Mutating a minibinder against an Asticcacaulis STAS/SEC14 domain-containing protein

Target sequence: MPSELFKLSVDHDLKLISMRLKGSEASAYYVDRMLAGYDGIDAPCLYDWLLDYRQFSGIIEGQDVERLAQHWRDLADGQSAGSKIAVVTDDVLTPARANAFRHLFPKDEIRTFHDLNTALVWLKHIDVGR

Starting binder sequence: MKFVKLIIDKKEFEKVINSPKDKELLKAFLKKQREELKKKGLSEEEQERILSKLEELIGIIQKNKNLWDLLEEDGDNVIIEFVLSEENQ

Folding the sequences together gives this model.
Amino acid sequence: MPSELFKLSVDHDLKLISMRLKGSEASAYYVDRMLAGYDGIDAPCLYDWLLDYRQFSGIIEGQDVERLAQHWRDLADGQSAGSKIAVVTDDVLTPARANAFRHLFPKDEIRTFHDLNTALVWLKHIDVGR
Amino acid sequence: MKFVKLIIDKKEFEKVINSPKDKELLKAFLKKQREELKKKGLSEEEQERILSKLEELIGIIQKNKNLWDLLEEDGDNVIIEFVLSEENQ
């Protein structure tokens, strides 16, 4: 089936969860799969994220962002963890959307990027920092 | 913001990724990509900037091969997009 609309990969050495969205299905389609992906990972709150939206032409609705954020906060409850969340996009509106995400992820750092290199360099620097 | 897309043969790129110590293979690969950038009309400075980014990405994937999964594939090709300039459009 169309697993190509959502792809998840995990790098345990880098502590990086990567997700690529394609197409314009309903926002619940993508968020449901993000949530299912986290359920398959042990202690996902210890990982950083890379969200590749470059082939995504839909919209993640606010109610689905809130579901994702609540799940993330539940996973992080009682933990003193913060994650880097890199969003890769060529959409001009994504920086504003990322700012709206910020208050829902108070322990995390969210940044937007326009190519994969700069996102990976930012995320990889955290692996070198302690 | 200006972007450039490289369309790279998947098998050729995979060979480069899997041969981190083969300097001649990497050099030949980058020379081929420079010719593609010239066809797109990029200046020498722009070519060097993009090739530097491509070489960096190759190194990152060579160290963590699971990161290959982040690349866009289209049939027998890998599509890699880079920001060419940061000026707003």

The site on this STAS/SEC14 domain-containing protein combines a hydrophobic patch (Leu14, Leu116, Leu120) with polar residues, including Lys7, Arg20, Gln55, Asp90, His114, Asp115 and Asn117. The 89-residue binder meets it with helices 3 and 4, strands 1 and 2, and nearby loops. All structures and binding outcomes here are computed predictions, not measurements. Each variant is made from, and compared with, the working design, meaning the best so far.

Does E72D make the starting design a better binder? Yes, it is predicted to. In a binder loop, Glu72 rests against target Gln55, whereas Asp72 hydrogen-bonds to it and forms a salt bridge with target Lys22. The shorter side chain probably positions the same charge better. E72D is kept.

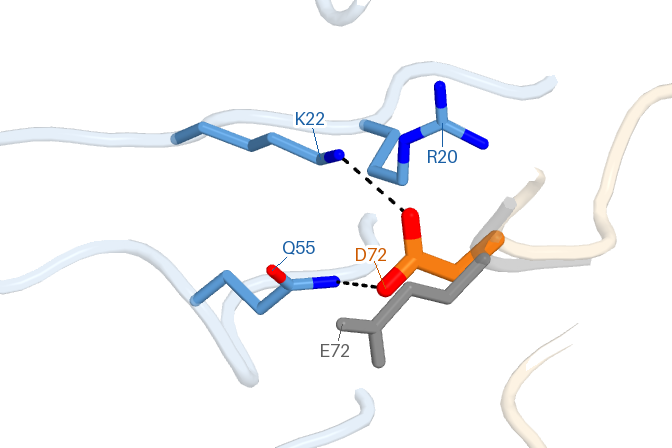
E72D, with the old side chain gray, the new one orange, and target Arg20, Lys22 and Gln55 blue. Each close-up shows one of several predicted models, with close polar atoms joined by dashes; only those that persist from model to model count as bonds in the text.

Can you tell whether L57A/L67W damages the interface? Yes, predicted binding suffers badly. Binder Leu57, in helix 3, grazes target Leu116, Asn117 and Leu120, while binder Leu67, in helix 4, lies against target Leu14. The variant cannot be placed reliably on the target. Alanine may leave a cavity or tryptophan may crowd the patch, but their effects cannot be separated.

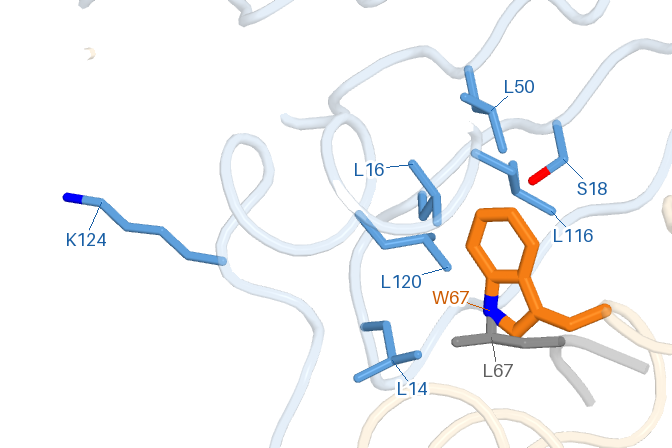
L67W near target Leu14, Leu16, Leu116 and Leu120.

True or false: N64H changes binding very little. False; modelled binding improves. Both asparagine and histidine at this binder loop position contact target Leu14, and binder Phe82 now meets target Asp115. The ring may cover the leucine better, though the contacts offer little explanation. N64H is kept.

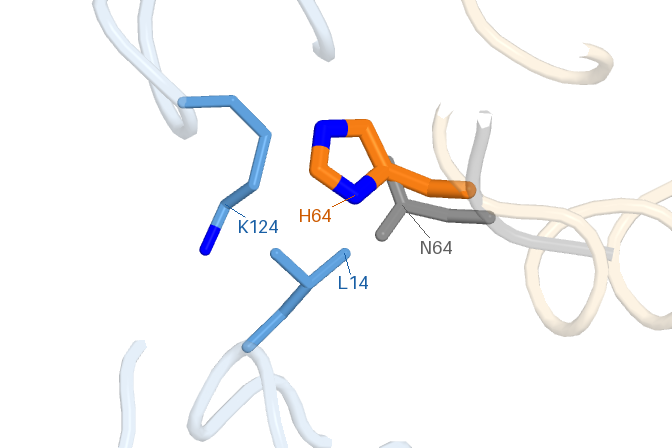
N64H near target Leu14 and Lys124.

Does E81Q make a better binder? Yes, according to the prediction. Glu81, on binder strand 2, puts a negative charge close to target Asp90. Gln81 is similar in size but neutral, and hydrogen-bonds to that aspartate, apparently turning repulsion into attraction. E81Q joins the working design.

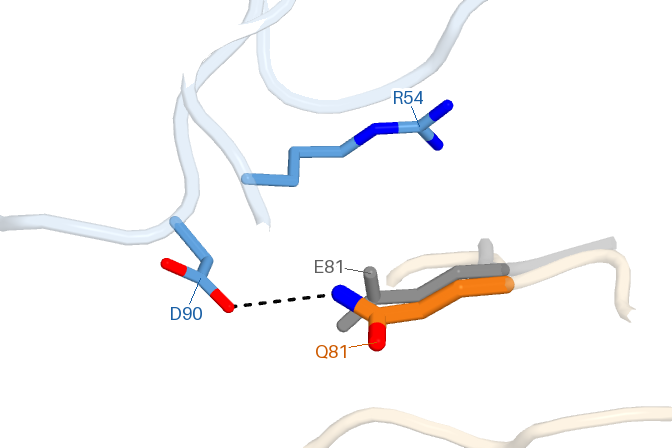
E81Q near target Arg54 and Asp90.

Would you say M1L/D72M damages the interface? Yes, binding is expected to suffer. At the binder's N-terminus, Leu1 keeps methionine's contact with target His114 and adds target Val92. Binder Met72 leans on target Arg54 and Gln55 but gives up aspartate's salt bridge and hydrogen bond. That loss is a plausible cause, although neither mutation is tested alone.

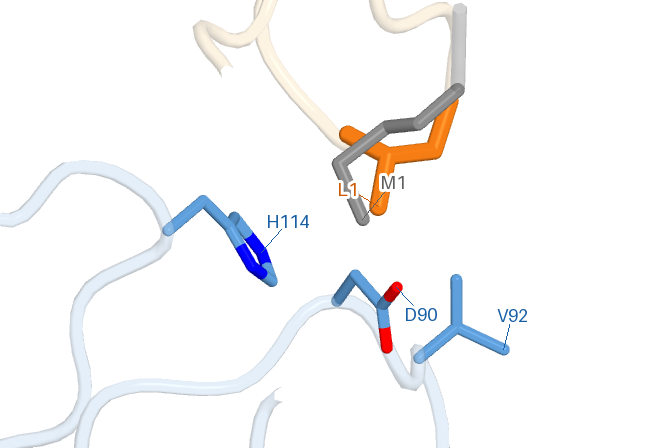
M1L near target Asp90, Val92 and His114.

True or false: F3L makes little difference to binding. False; predicted binding deteriorates sharply. Phe3, on binder strand 1, sits against target Asp90, which Leu3 hardly reaches. Binder Val83 also loses its packing against target Asp115. The aromatic ring seems to supply reach that leucine lacks.

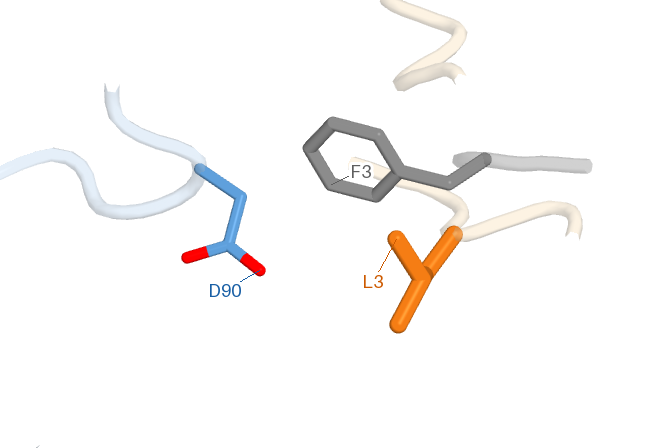
F3L near target Asp90.

Does N66S improve the binder? No, it is predicted to be worse. Asn66, in binder helix 4, only brushes target Asp11, while Ser66 hydrogen-bonds to it. Other contacts appear too, although binder Phe82 leaves target Asp115. These changes do not readily explain the decline; a new hydrogen bond is no guarantee of improvement.

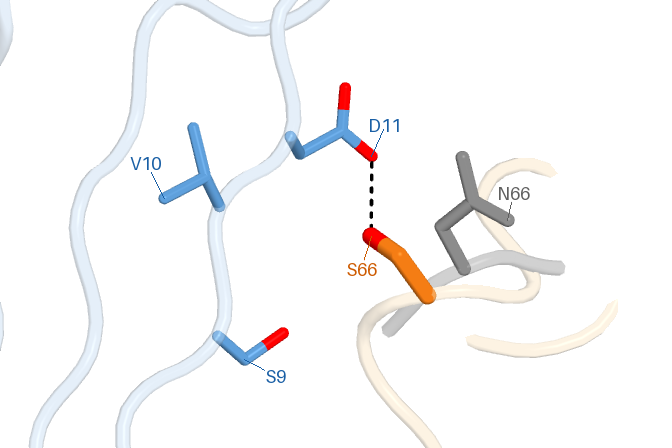
N66S near target Ser9, Val10 and Asp11.

Can you tell whether Q81Y/F82Y harms the interface? Yes, modelled binding suffers. On binder strand 2, Tyr82 keeps phenylalanine's contact with target Asp115 and adds a hydrogen bond to target Asn117. However, binder Tyr81 loses glutamine's bond to target Asp90, and binder Val83 loses its packing and backbone hydrogen bond with target Asp115. The pair's losses presumably outweigh its gains.

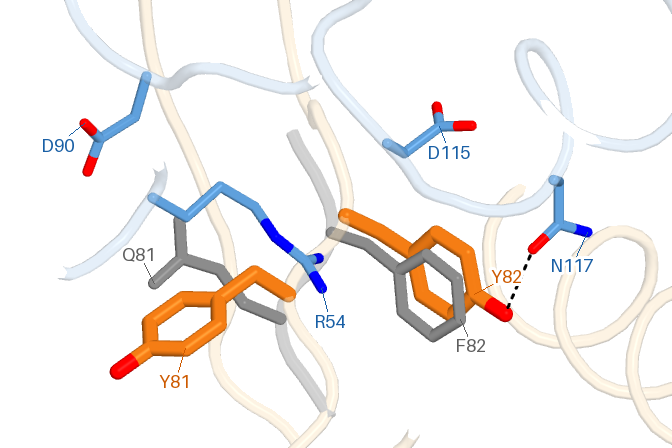
Q81Y/F82Y near target Arg54, Asp90, Asp115 and Asn117.

True or false: V83D leaves binding much as it is. False; computed binding deteriorates greatly. Val83, on binder strand 2, nestles against target His114 and Asp115. Asp83 keeps the backbone bond to Asp115 and gains a hydrogen bond to His114, but no longer packs against Asp115. Binder Met1 and Phe3 also lose their original contacts. A carboxylate probably sits poorly beside the target's aspartate.

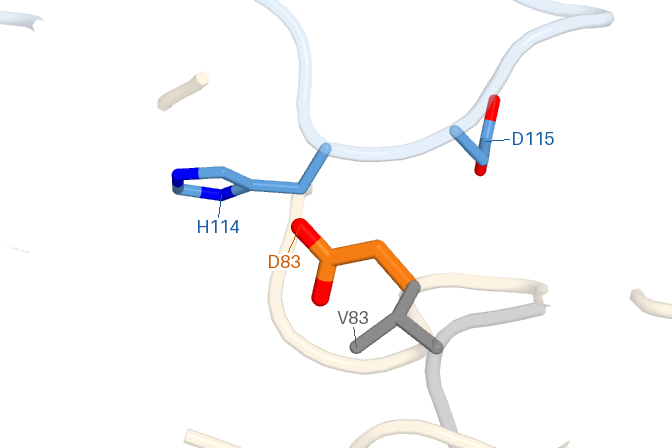
V83D near target His114 and Asp115.

Does K40R/E55D make a better binder? Yes, it is expected to. Binder positions 40, in helix 2, and 55, in helix 3, keep their charges and make no lasting contact with the target before or after. Binder Leu67 newly reaches target Leu120, suggesting an indirect effect that cannot be assigned to either mutation. Both are kept.

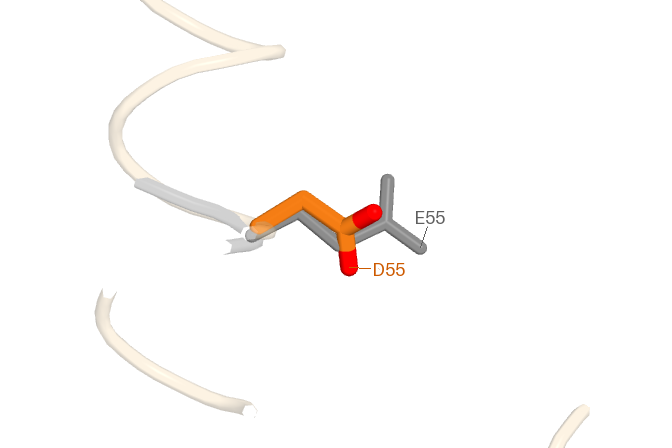
E55D, with no target residue close enough to be drawn.

Would you say L67N/D69Y damages the interface? Yes, predicted binding suffers severely. In binder helix 4, Leu67 covers target Leu14 and Leu120, and binder Asp69 makes a backbone hydrogen bond with target Lys7. The variant yields no trustworthy bound arrangement. Polar asparagine may suit the leucines poorly, but the bulky tyrosine could also be responsible.

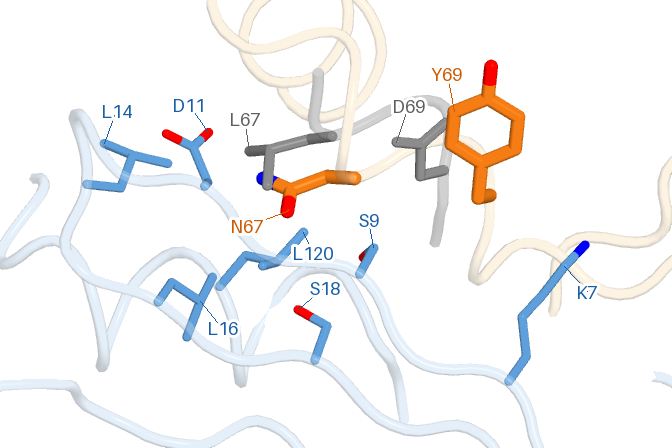
L67N/D69Y near target Lys7, Leu14 and Leu120.

True or false: E56A changes binding very little. False; modelled binding falls steeply. Glu56, in binder helix 3, hydrogen-bonds to target Asn117 and lies against target Val128, while Ala56 merely skims Asn117. Binder Leu67 also loses target Leu120, and binder Gln81 its backbone bond with target Arg54. The long polar side chain may help seat the wider interface.

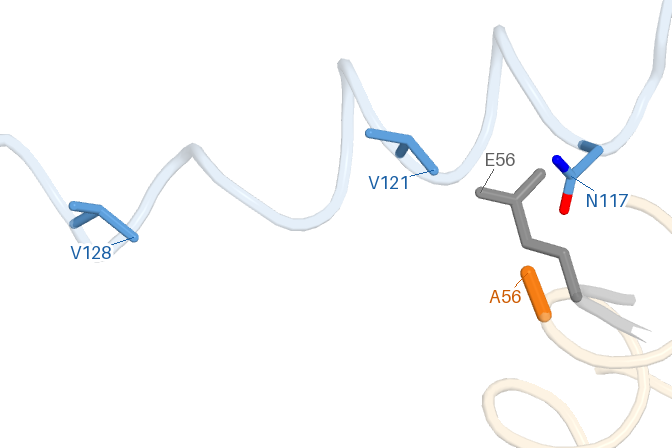
E56A near target Asn117, Val121 and Val128.

Does L70F improve the binder? No, it is predicted to be far worse. Leu70, in binder helix 4, fits against target Ser18, Leu116 and Leu120. Phe70 leaves those leucines and meets target Ser9, Ser18, Met19 and Arg20. Binder Leu67 loses target Leu14, and binder Asp72 its salt bridge. The ring is probably too bulky for leucine's place.

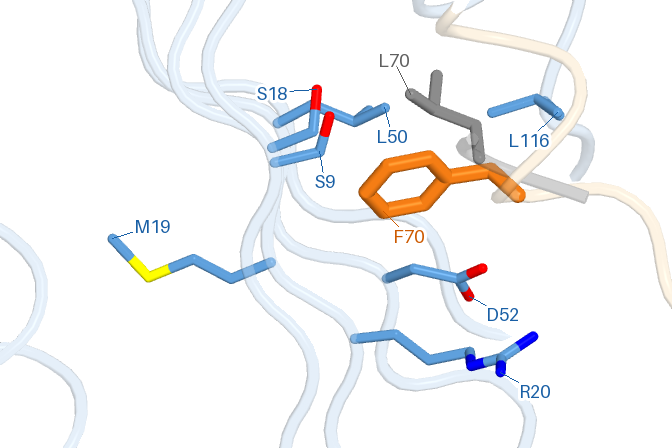
L70F near target Ser9, Ser18, Met19, Arg20 and Leu116.

Can you tell whether F3Y/K63Q damages the interface? No, binding is expected to hold about level. Binder Tyr3 keeps the ring against target Asp90 and adds a hydrogen bond to its backbone. In binder helix 3, Gln63 hydrogen-bonds to the backbone of target Asp127, which Lys63 scarcely contacts. These bonds may only replace ones made with water. The working design stays unchanged.

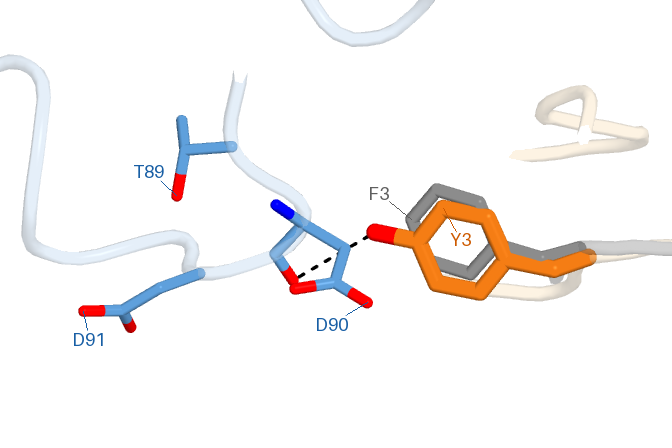
F3Y near target Thr89, Asp90 and Asp91.

True or false: L57N has little effect on binding. False; predicted binding deteriorates sharply. Binder Leu57 only grazes target Asn117 and Leu120, yet with Asn57 no dependable complex emerges. This leucine may support helix 3 within the binder's own fold, which would also fit the L57A/L67W result.

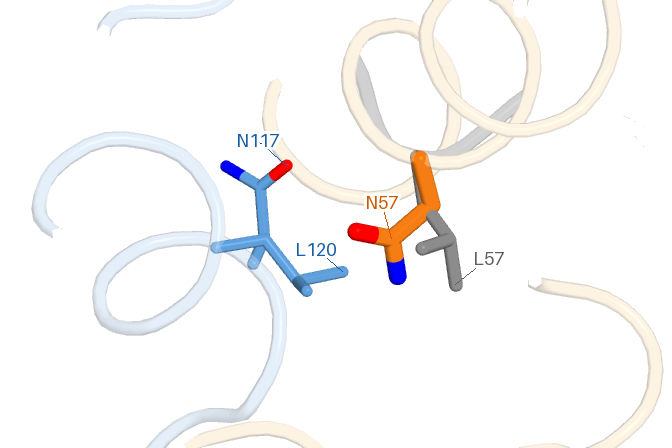
L57N near target Asn117 and Leu120.

Does Q81D make a better binder? No, a worse one in the prediction. Binder Gln81 hydrogen-bonds to target Asp90 and makes a backbone bond with target Arg54. Asp81 keeps neither, making only glancing contact with target Arg54, Gln55 and Asp115. As with the original glutamate, an acid seems a poor partner for this region.

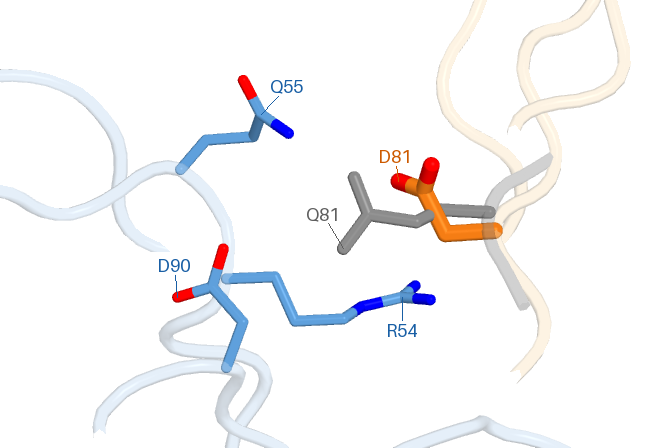
Q81D near target Arg54, Gln55 and Asp90.

The best design overall carries K40R/E55D/N64H/E72D/E81Q. Its interface is confidently modelled, and it is predicted to bind far better than the start.

Final binder sequence: MKFVKLIIDKKEFEKVINSPKDKELLKAFLKKQREELKKRGLSEEEQERILSKLDELIGIIQKHKNLWDLLDEDGDNVIIQFVLSEENQ

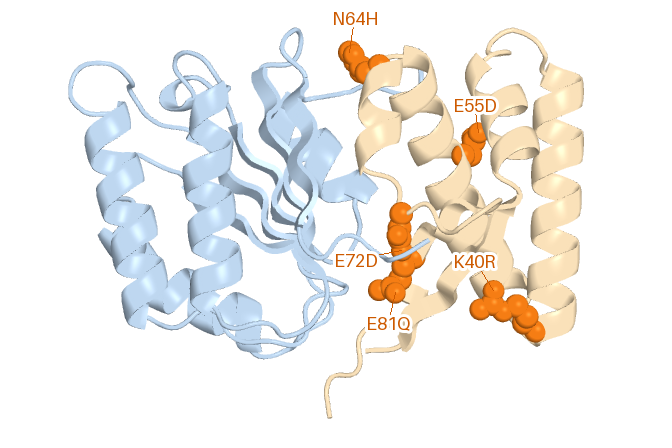
The final complex, with the target pale blue, the binder pale orange and the side chains that differ from the start as orange spheres.

Against this target, the predictions favor a binder that covers the hydrophobic patch with Ile60, His64, Leu67 and Leu70, and keeps Leu57 nearby. They also favor an aromatic ring at binder position 3 against target Asp90, and valine at 83 against target His114 and Asp115. The preferred polar residues match their partners in length and charge: binder Glu56 for target Asn117, binder Asp72 for target Lys22 and Gln55, and neutral binder Gln81 for target Asp90. Binder Arg40 and Asp55 are favored together, without steady target contact.

In the binder, the predictions argue against acids at 81 or 83, smaller side chains at 3 or 56, a polar residue at 57, serine at 66 and a bulky ring at 70. Extra hydrogen bonds do not appear worth the loss of existing packing.